Engineer: The target is a bacterial protein with a SiaC family regulatory phosphoprotein domain. Its site is mostly helical, mixing charged and hydrophobic side chains, with a few loop residues. The binder is an antibody Fv, numbered sequentially along each chain.

Target: MRVFDTIQQTVSTPLVSYEPGGRVLAISGESYPENSFEFYAPIAQWVKAALADPEGLTLDINVSYMNSSSTKCMLDLLDLFEDAYGRGAAVSITWRYDRENPRSLDLAEEFKEEVTLPFAIVELEE

Starting design: VH: QVQLVQSGAEVKKPGASVKVSCKASGYALTDYNLHWVRQAPGQGLEWMGYIDYHFDEIKYNEKFKGKATMTSDTSASTAYMELSSLRSDDTAVYYCARIATFFDSLGYWGQGTTVTVSS VL: DIVMTQSPSTLSASVGDRVTITCKASQSVYTNLAWYQQKPGKAPKLLISDASRRQSGVPSRFSGSGSGTEFTLTISSLQPDDFATYFCQQDFETPFTFGQGTKLEIK

Predicted structure:
């Protein structure tokens, strides 16, 4: 079983946690670190290794804001999932949004256009 | 059909001020940061700064602090850049610009506003 | 500030040639590198973002590559419409500096 040390949420960086029973990597909060590439690099490295397993990985996203550099890093993560999907791994993405935050929905829709893997956009319950 | 439409050319004397406008249509102005870029005659492009509508902040290139003042009228979907104490080396084309998508670079540009400073 | 240095400053080539323009950053910008085309009297047009991500409507003969400090824009078969000045820009950290430009002249 792969170990992921939870990255605690800060005012500018999301909570990143892994639930091994469901093989779910969750990312939630806001993302605008001064150096998004340094923040996301260890996550990408872990994801790349985890996606070598054909049992795959689910990405669960609940972000309310991402700066430009964070969106680029997220696209790179999604590319890792798309590559694994092309190899036959069991991957999916769930992007959660608040109905009062239409920008998050727009963001999700723009990311969904970039992949062919299963990508669900889900409204948060009240 | 995102569009950024800028105000017309200006001719000014040294010491004067100029205010360039940039009207956004096809999207809500506050959904994306609005950038300003200048190009002096025969020269390259220089990034001047942006208005960050999420944090309600302005990030200036230090070179233009005290020279440029960036403001917005969000009810008119219009951003402004004012240049003060004009000198001949402020002669340039000034562009407003916005990113193409959330993960792409500056893909929407105004047509440019030529500011000429001559004595 | 991150300094972006383009080479060459001027390039003359014939229709059908393969053309390469290089952009070097004074420090790593990871993949935060854009390429723009600018024709006289017009605003810059975004060709490539994130080092290699070609924009919608940009012909497939344009490609970008590189990461870190060294980047390349390639036009695989030069067309008459490609006469322009080309700029790179880093968008990793403010100020988001541009290279000095490369003027492409078509014979």

Analyst: All structures here, and all verdicts on whether binding rises, falls or holds, are computed rather than measured. Each trial is compared with the parent, the best design so far.

Engineer: Which direction does binding move with VH D31L, in CDR-H1?

Analyst: Upward, in the prediction, so this becomes the parent. Leucine keeps the backbone hydrogen bond to target R103 and adds packing against target P102 and R103. The pose also shifts, bringing VH Y32 against target R103 and D106, so the gain need not come from leucine's own contacts.

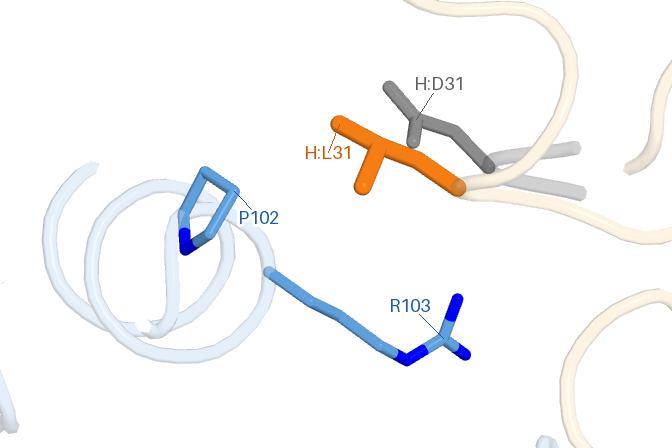
VH D31L beside target P102 and R103, with the old side chain gray, the new one orange and target residues blue. The close-ups each come from a single predicted structure, whose polar contacts are dashed; the description keeps to bonds found in a majority of the models.

Engineer: Does VH F103I, in CDR-H3, make the binder stickier?

Analyst: No, it is predicted to be less sticky. Phenylalanine rests against target K72 and L75, whereas isoleucine only grazes S68 and K72. The shorter, branched side chain probably cannot cover the same surface.

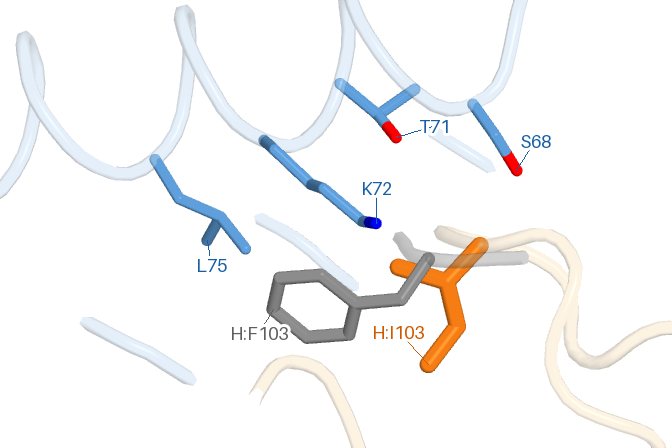
VH F103I with target S68, T71, K72 and L75.

Engineer: Does VL T31D, in CDR-L1, bind less or more avidly than the parent?

Analyst: About equally avidly, as modelled, so the parent stays. Threonine only brushes target K72, and aspartate finds no lasting partner despite its complementary charge.

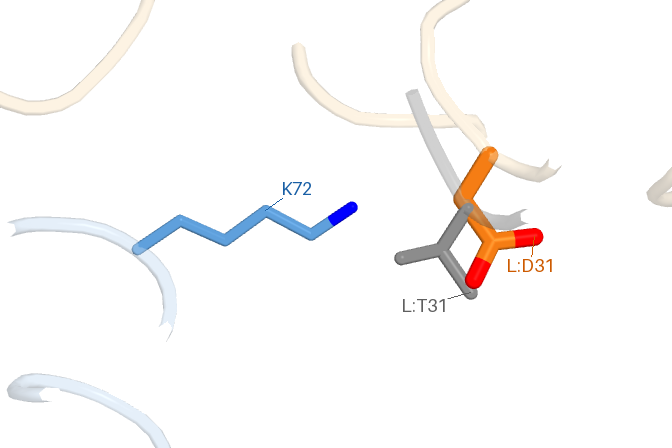
VL T31D with target K72.

Engineer: Where does binding go with VH F55Y in CDR-H2 plus VL D50A in CDR-L2?

Analyst: Downward, by prediction. Tyrosine lies against target Y32 and Y65 as phenylalanine does, but alanine gives up the packing and salt bridge with target K72, and the pose shifts. The lost bridge is a plausible cause, though neither change is tested alone.

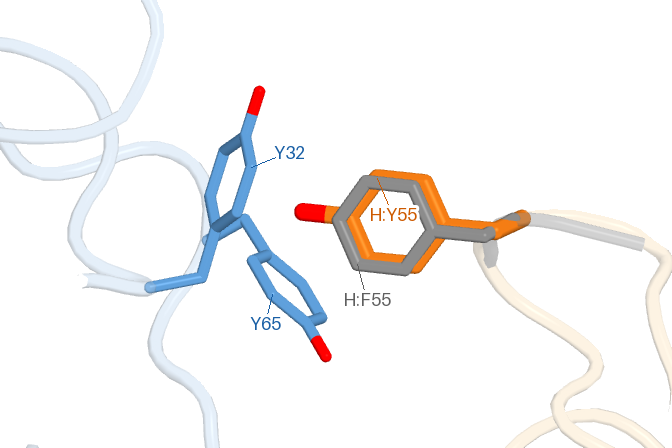
VH F55Y with target Y32 and Y65.

Engineer: Is the binder stickier with VH F102Y, in CDR-H3?

Analyst: No, less sticky in the model. Phenylalanine sits among target T71, L75, E110, F111 and E114. Tyrosine trades F111 for L107 and hydrogen-bonds to E114. That bond apparently does not repay the cost of fitting a larger, more polar group into this partly hydrophobic patch.

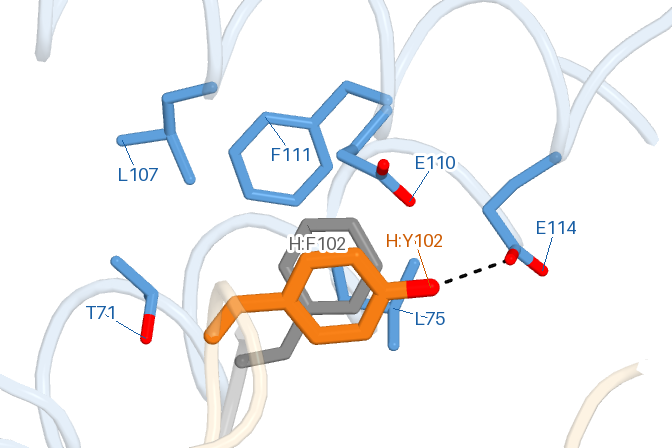
VH F102Y with target T71, L75, L107, E110, F111 and E114.

Engineer: How avidly does it bind with VH D104K in CDR-H3 and VL R53N in CDR-L2?

Analyst: Far less avidly, the prediction says. In the parent, the aspartate hydrogen-bonds to target S68, while the arginine lies on target L75 and forms salt bridges with D76 and D79. The variant cannot be placed reliably on the target, so its contacts are unknown, and neither change can be singled out.

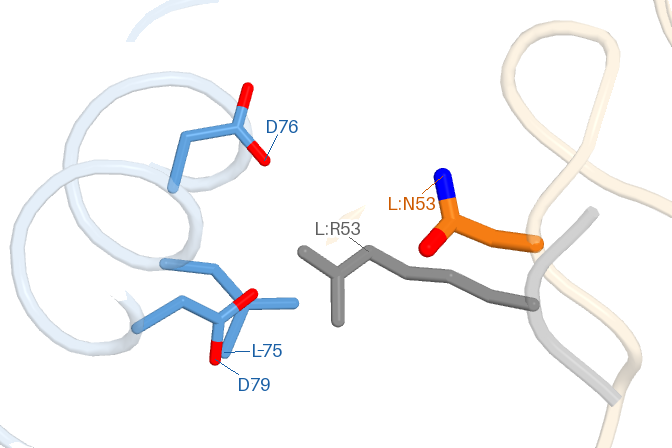
VL R53N with target L75, D76 and D79.

Engineer: Which way does binding move with VH D104E?

Analyst: Downward, as computed. Glutamate keeps the charge and still hydrogen-bonds to target S68, but no longer nestles against it. The extra length may fit less well here.

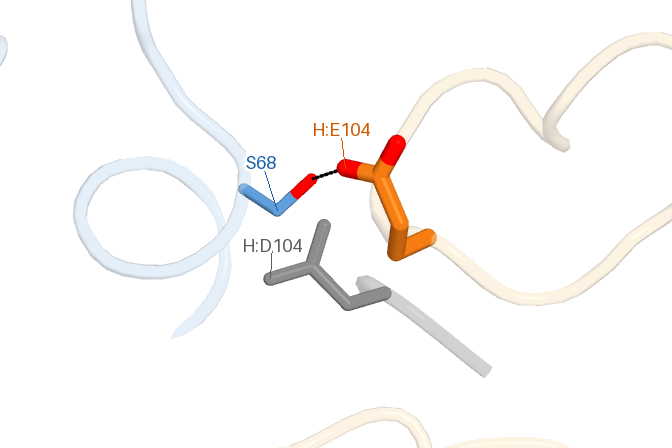
VH D104E with target S68.

Engineer: Does VL R53W make it stickier?

Analyst: No, it is expected to be about equally sticky, and the parent stays. Tryptophan loses the salt bridges to target D76 and D79, keeps contact with L75 and adds E114. Packing by the broad ring may offset the lost charge pairing.

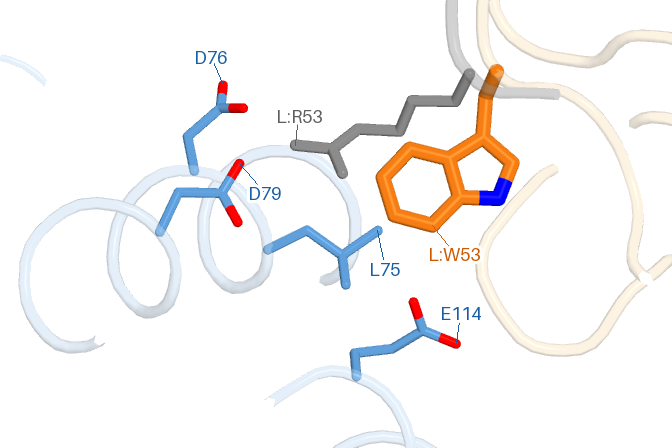
VL R53W with target L75, D76, D79 and E114.

Engineer: Does the VH F102L variant bind less or more avidly?

Analyst: More avidly, by prediction, and it becomes the parent. Leucine retains the backbone hydrogen bond to target T71 and the packing with T71, L75, E110 and F111, dropping E114. A compact, nonpolar side chain seems to suit this patch better than either ring.

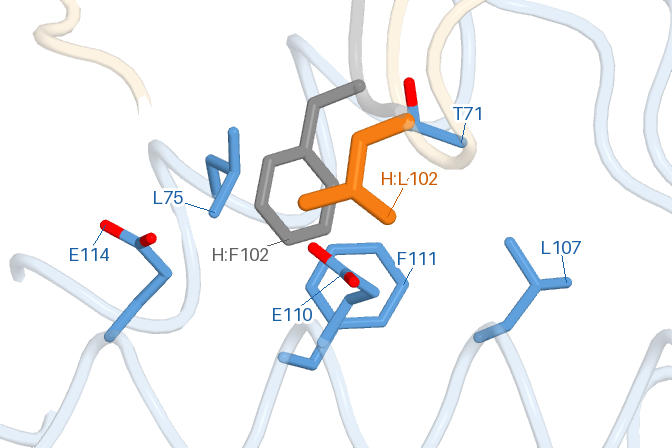
VH F102L with target T71, L75, L107, E110, F111 and E114.

Engineer: In which direction does VL N32D, in CDR-L1, take binding?

Analyst: Upward in the model, and the change is carried forward. Asparagine's hydrogen bond to target K72 becomes a salt bridge. Aspartate is nearly the same shape, so the gain probably comes from placing a negative charge right beside the lysine.

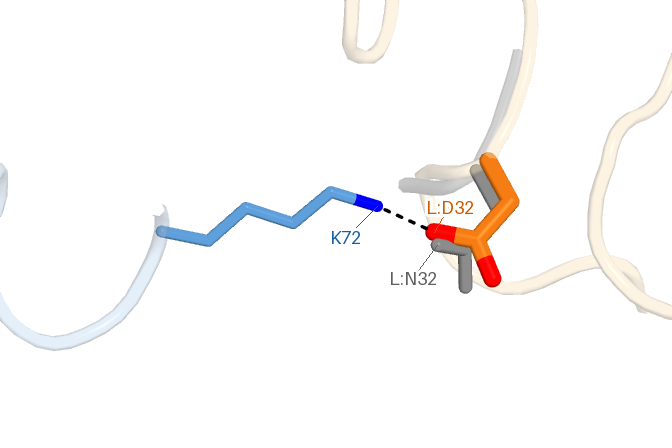
VL N32D with target K72.

Engineer: Do VH H54V, in CDR-H2, and VL R53I together make it stickier?

Analyst: No, the pair is predicted to be less sticky. Valine still touches target Y65, as histidine does. Isoleucine loses arginine's contact with target L75 and its salt bridges, which in this parent reach D79 and E114. That loss may matter, but valine could contribute too.

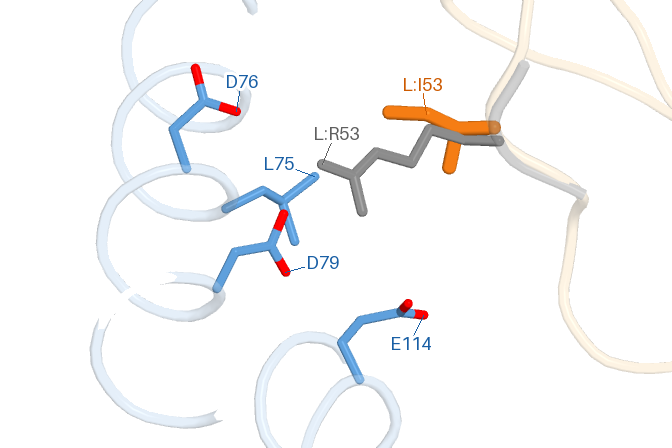
VL R53I with target L75, D76, D79 and E114.

Engineer: Is binding less or more avid with VH L31D, which restores the starting residue?

Analyst: About equally avid, as computed, so leucine stays. Packing against target P102 disappears, while the backbone hydrogen bond to R103 survives. Leucine's earlier advantage does not show in this parent, and the contacts do not explain why.

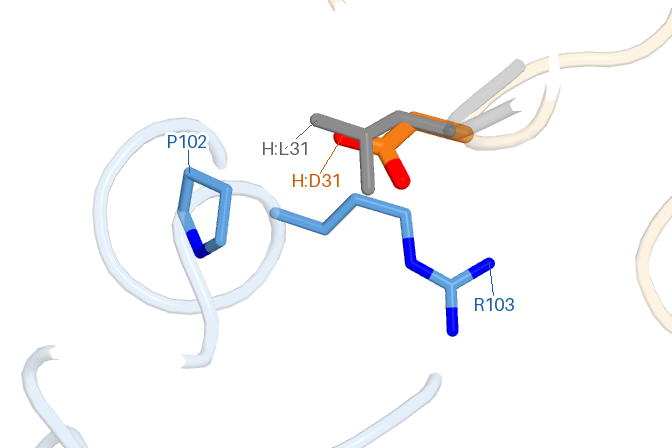
VH L31D with target P102 and R103.

Engineer: Which way does binding go with VL D32G?

Analyst: Steeply downward, in the prediction. The salt bridge to target K72 dwindles to a glancing contact, which supports the importance of that charge pair. Glycine may also loosen the loop.

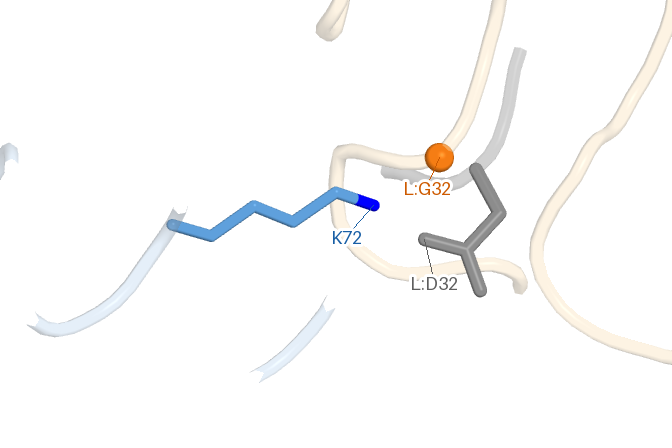
VL D32G with target K72.

Engineer: Is it stickier with VH Y32K, in CDR-H1, plus VH H54V?

Analyst: No, far less sticky, as modelled. Tyrosine leans on target R103 and hydrogen-bonds to D106, whereas lysine forms salt bridges with D106 and E110. Valine stays against target Y65. Meanwhile, VH T101 loses its packing with target D106 and L107, and VH L102 with target T71. The new bridges may come at the expense of CDR-H3's fit, though the two changes' effects cannot be separated.

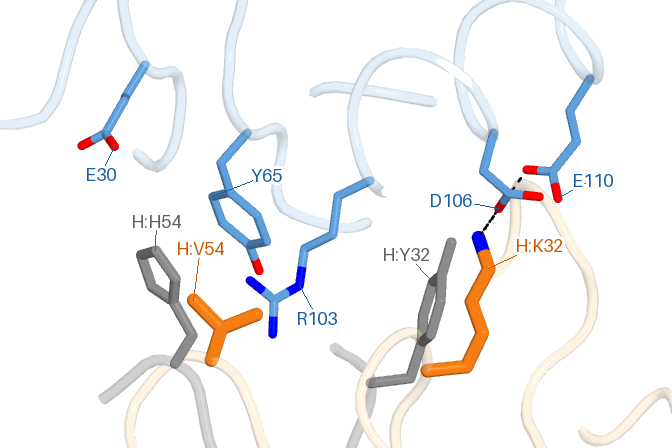
VH Y32K and VH H54V with target E30, Y65, R103, D106 and E110.

Engineer: With VH H54Y plus VH A100T, in CDR-H3, does it bind less or more avidly?

Analyst: More avidly, the prediction says, making this the parent. Tyrosine keeps histidine's contact with target Y65 and adds a hydrogen bond to target E30. Neither alanine nor threonine at VH 100 steadily touches the target. Elsewhere, VH D104 loses its packing with target S68, and VL R53 its bridge to target D79. The new bond is a plausible source of the gain, but threonine could act through loop shape.

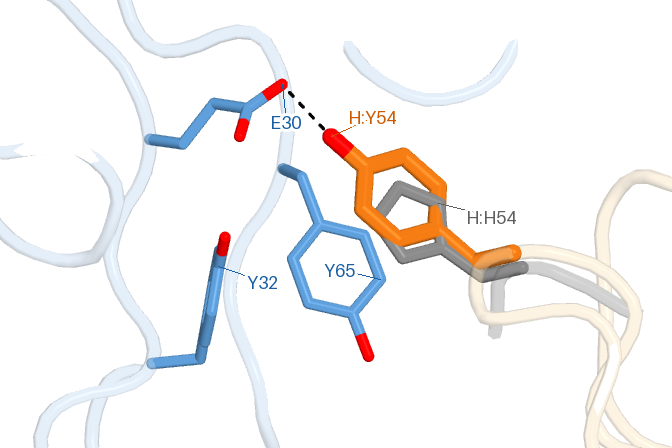
VH H54Y with target E30, Y32 and Y65.

Engineer: Which direction does binding move with VH L102Y?

Analyst: Sharply downward, by prediction. Tyrosine gains contact with target L75 and L107, and hydrogen-bonds to E114 and the backbone of E110 and F111. However, it loses leucine's packing against target T71, and VH D104 loses its hydrogen bond to target S68. The bulky, polar ring probably unseats the loop despite its added bonds.

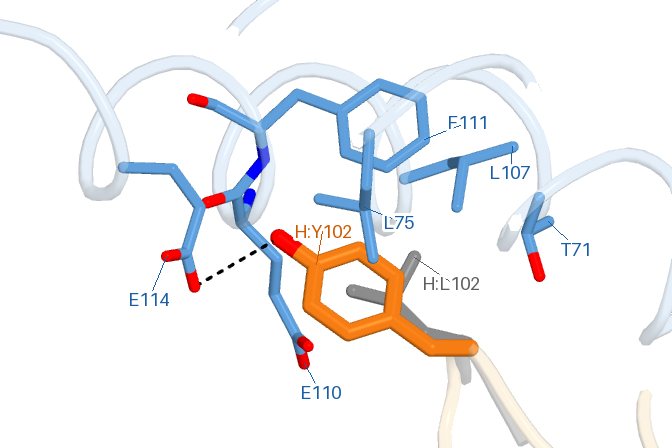
VH L102Y with target T71, L75, L107, E110, F111 and E114.

Engineer: Which design ranks best overall?

Analyst: The one carrying VH D31L, H54Y, A100T and F102L with VL N32D. It is predicted to bind far better than the start, and its interface is modelled with confidence.

Its sequence is: VH: QVQLVQSGAEVKKPGASVKVSCKASGYALTLYNLHWVRQAPGQGLEWMGYIDYYFDEIKYNEKFKGKATMTSDTSASTAYMELSSLRSDDTAVYYCARITTLFDSLGYWGQGTTVTVSS VL: DIVMTQSPSTLSASVGDRVTITCKASQSVYTDLAWYQQKPGKAPKLLISDASRRQSGVPSRFSGSGSGTEFTLTISSLQPDDFATYFCQQDFETPFTFGQGTKLEIK

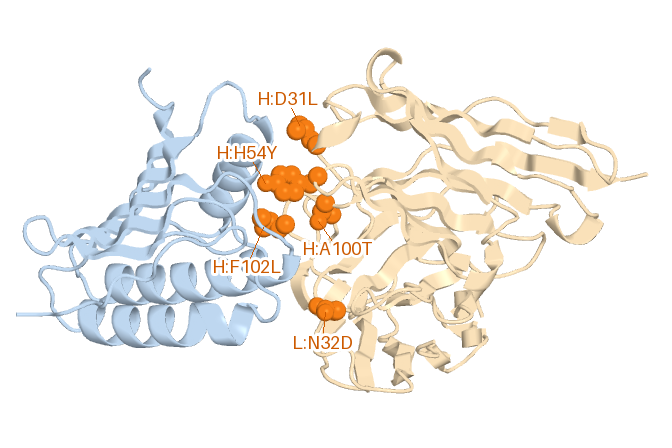
The whole final complex, with the target pale blue, the binder pale orange and side chains that differ from the start as orange spheres.

Engineer: What does this target want from a binder?

Analyst: The predictions favor a closely fitted CDR-H3: compact, nonpolar leucine at VH 102 against target T71, E110 and F111, phenylalanine at VH 103 over target K72 and L75, and short aspartate at VH 104 beside target S68. They also favor negative charge at target K72, clearly from VL D32 and probably from VL D50.

Around that core they lean toward aromatics, although the evidence comes from paired changes: VH Y32 at target R103 and D106, and VH Y54 at target E30 and Y65. VH 31 is more tolerant, and VL 53 accepts arginine or tryptophan. The predictions argue against tyrosine at VH 102, isoleucine at VH 103, glutamate at VH 104 and glycine at VL 32, and against adding polar bonds at the cost of CDR-H3's packing.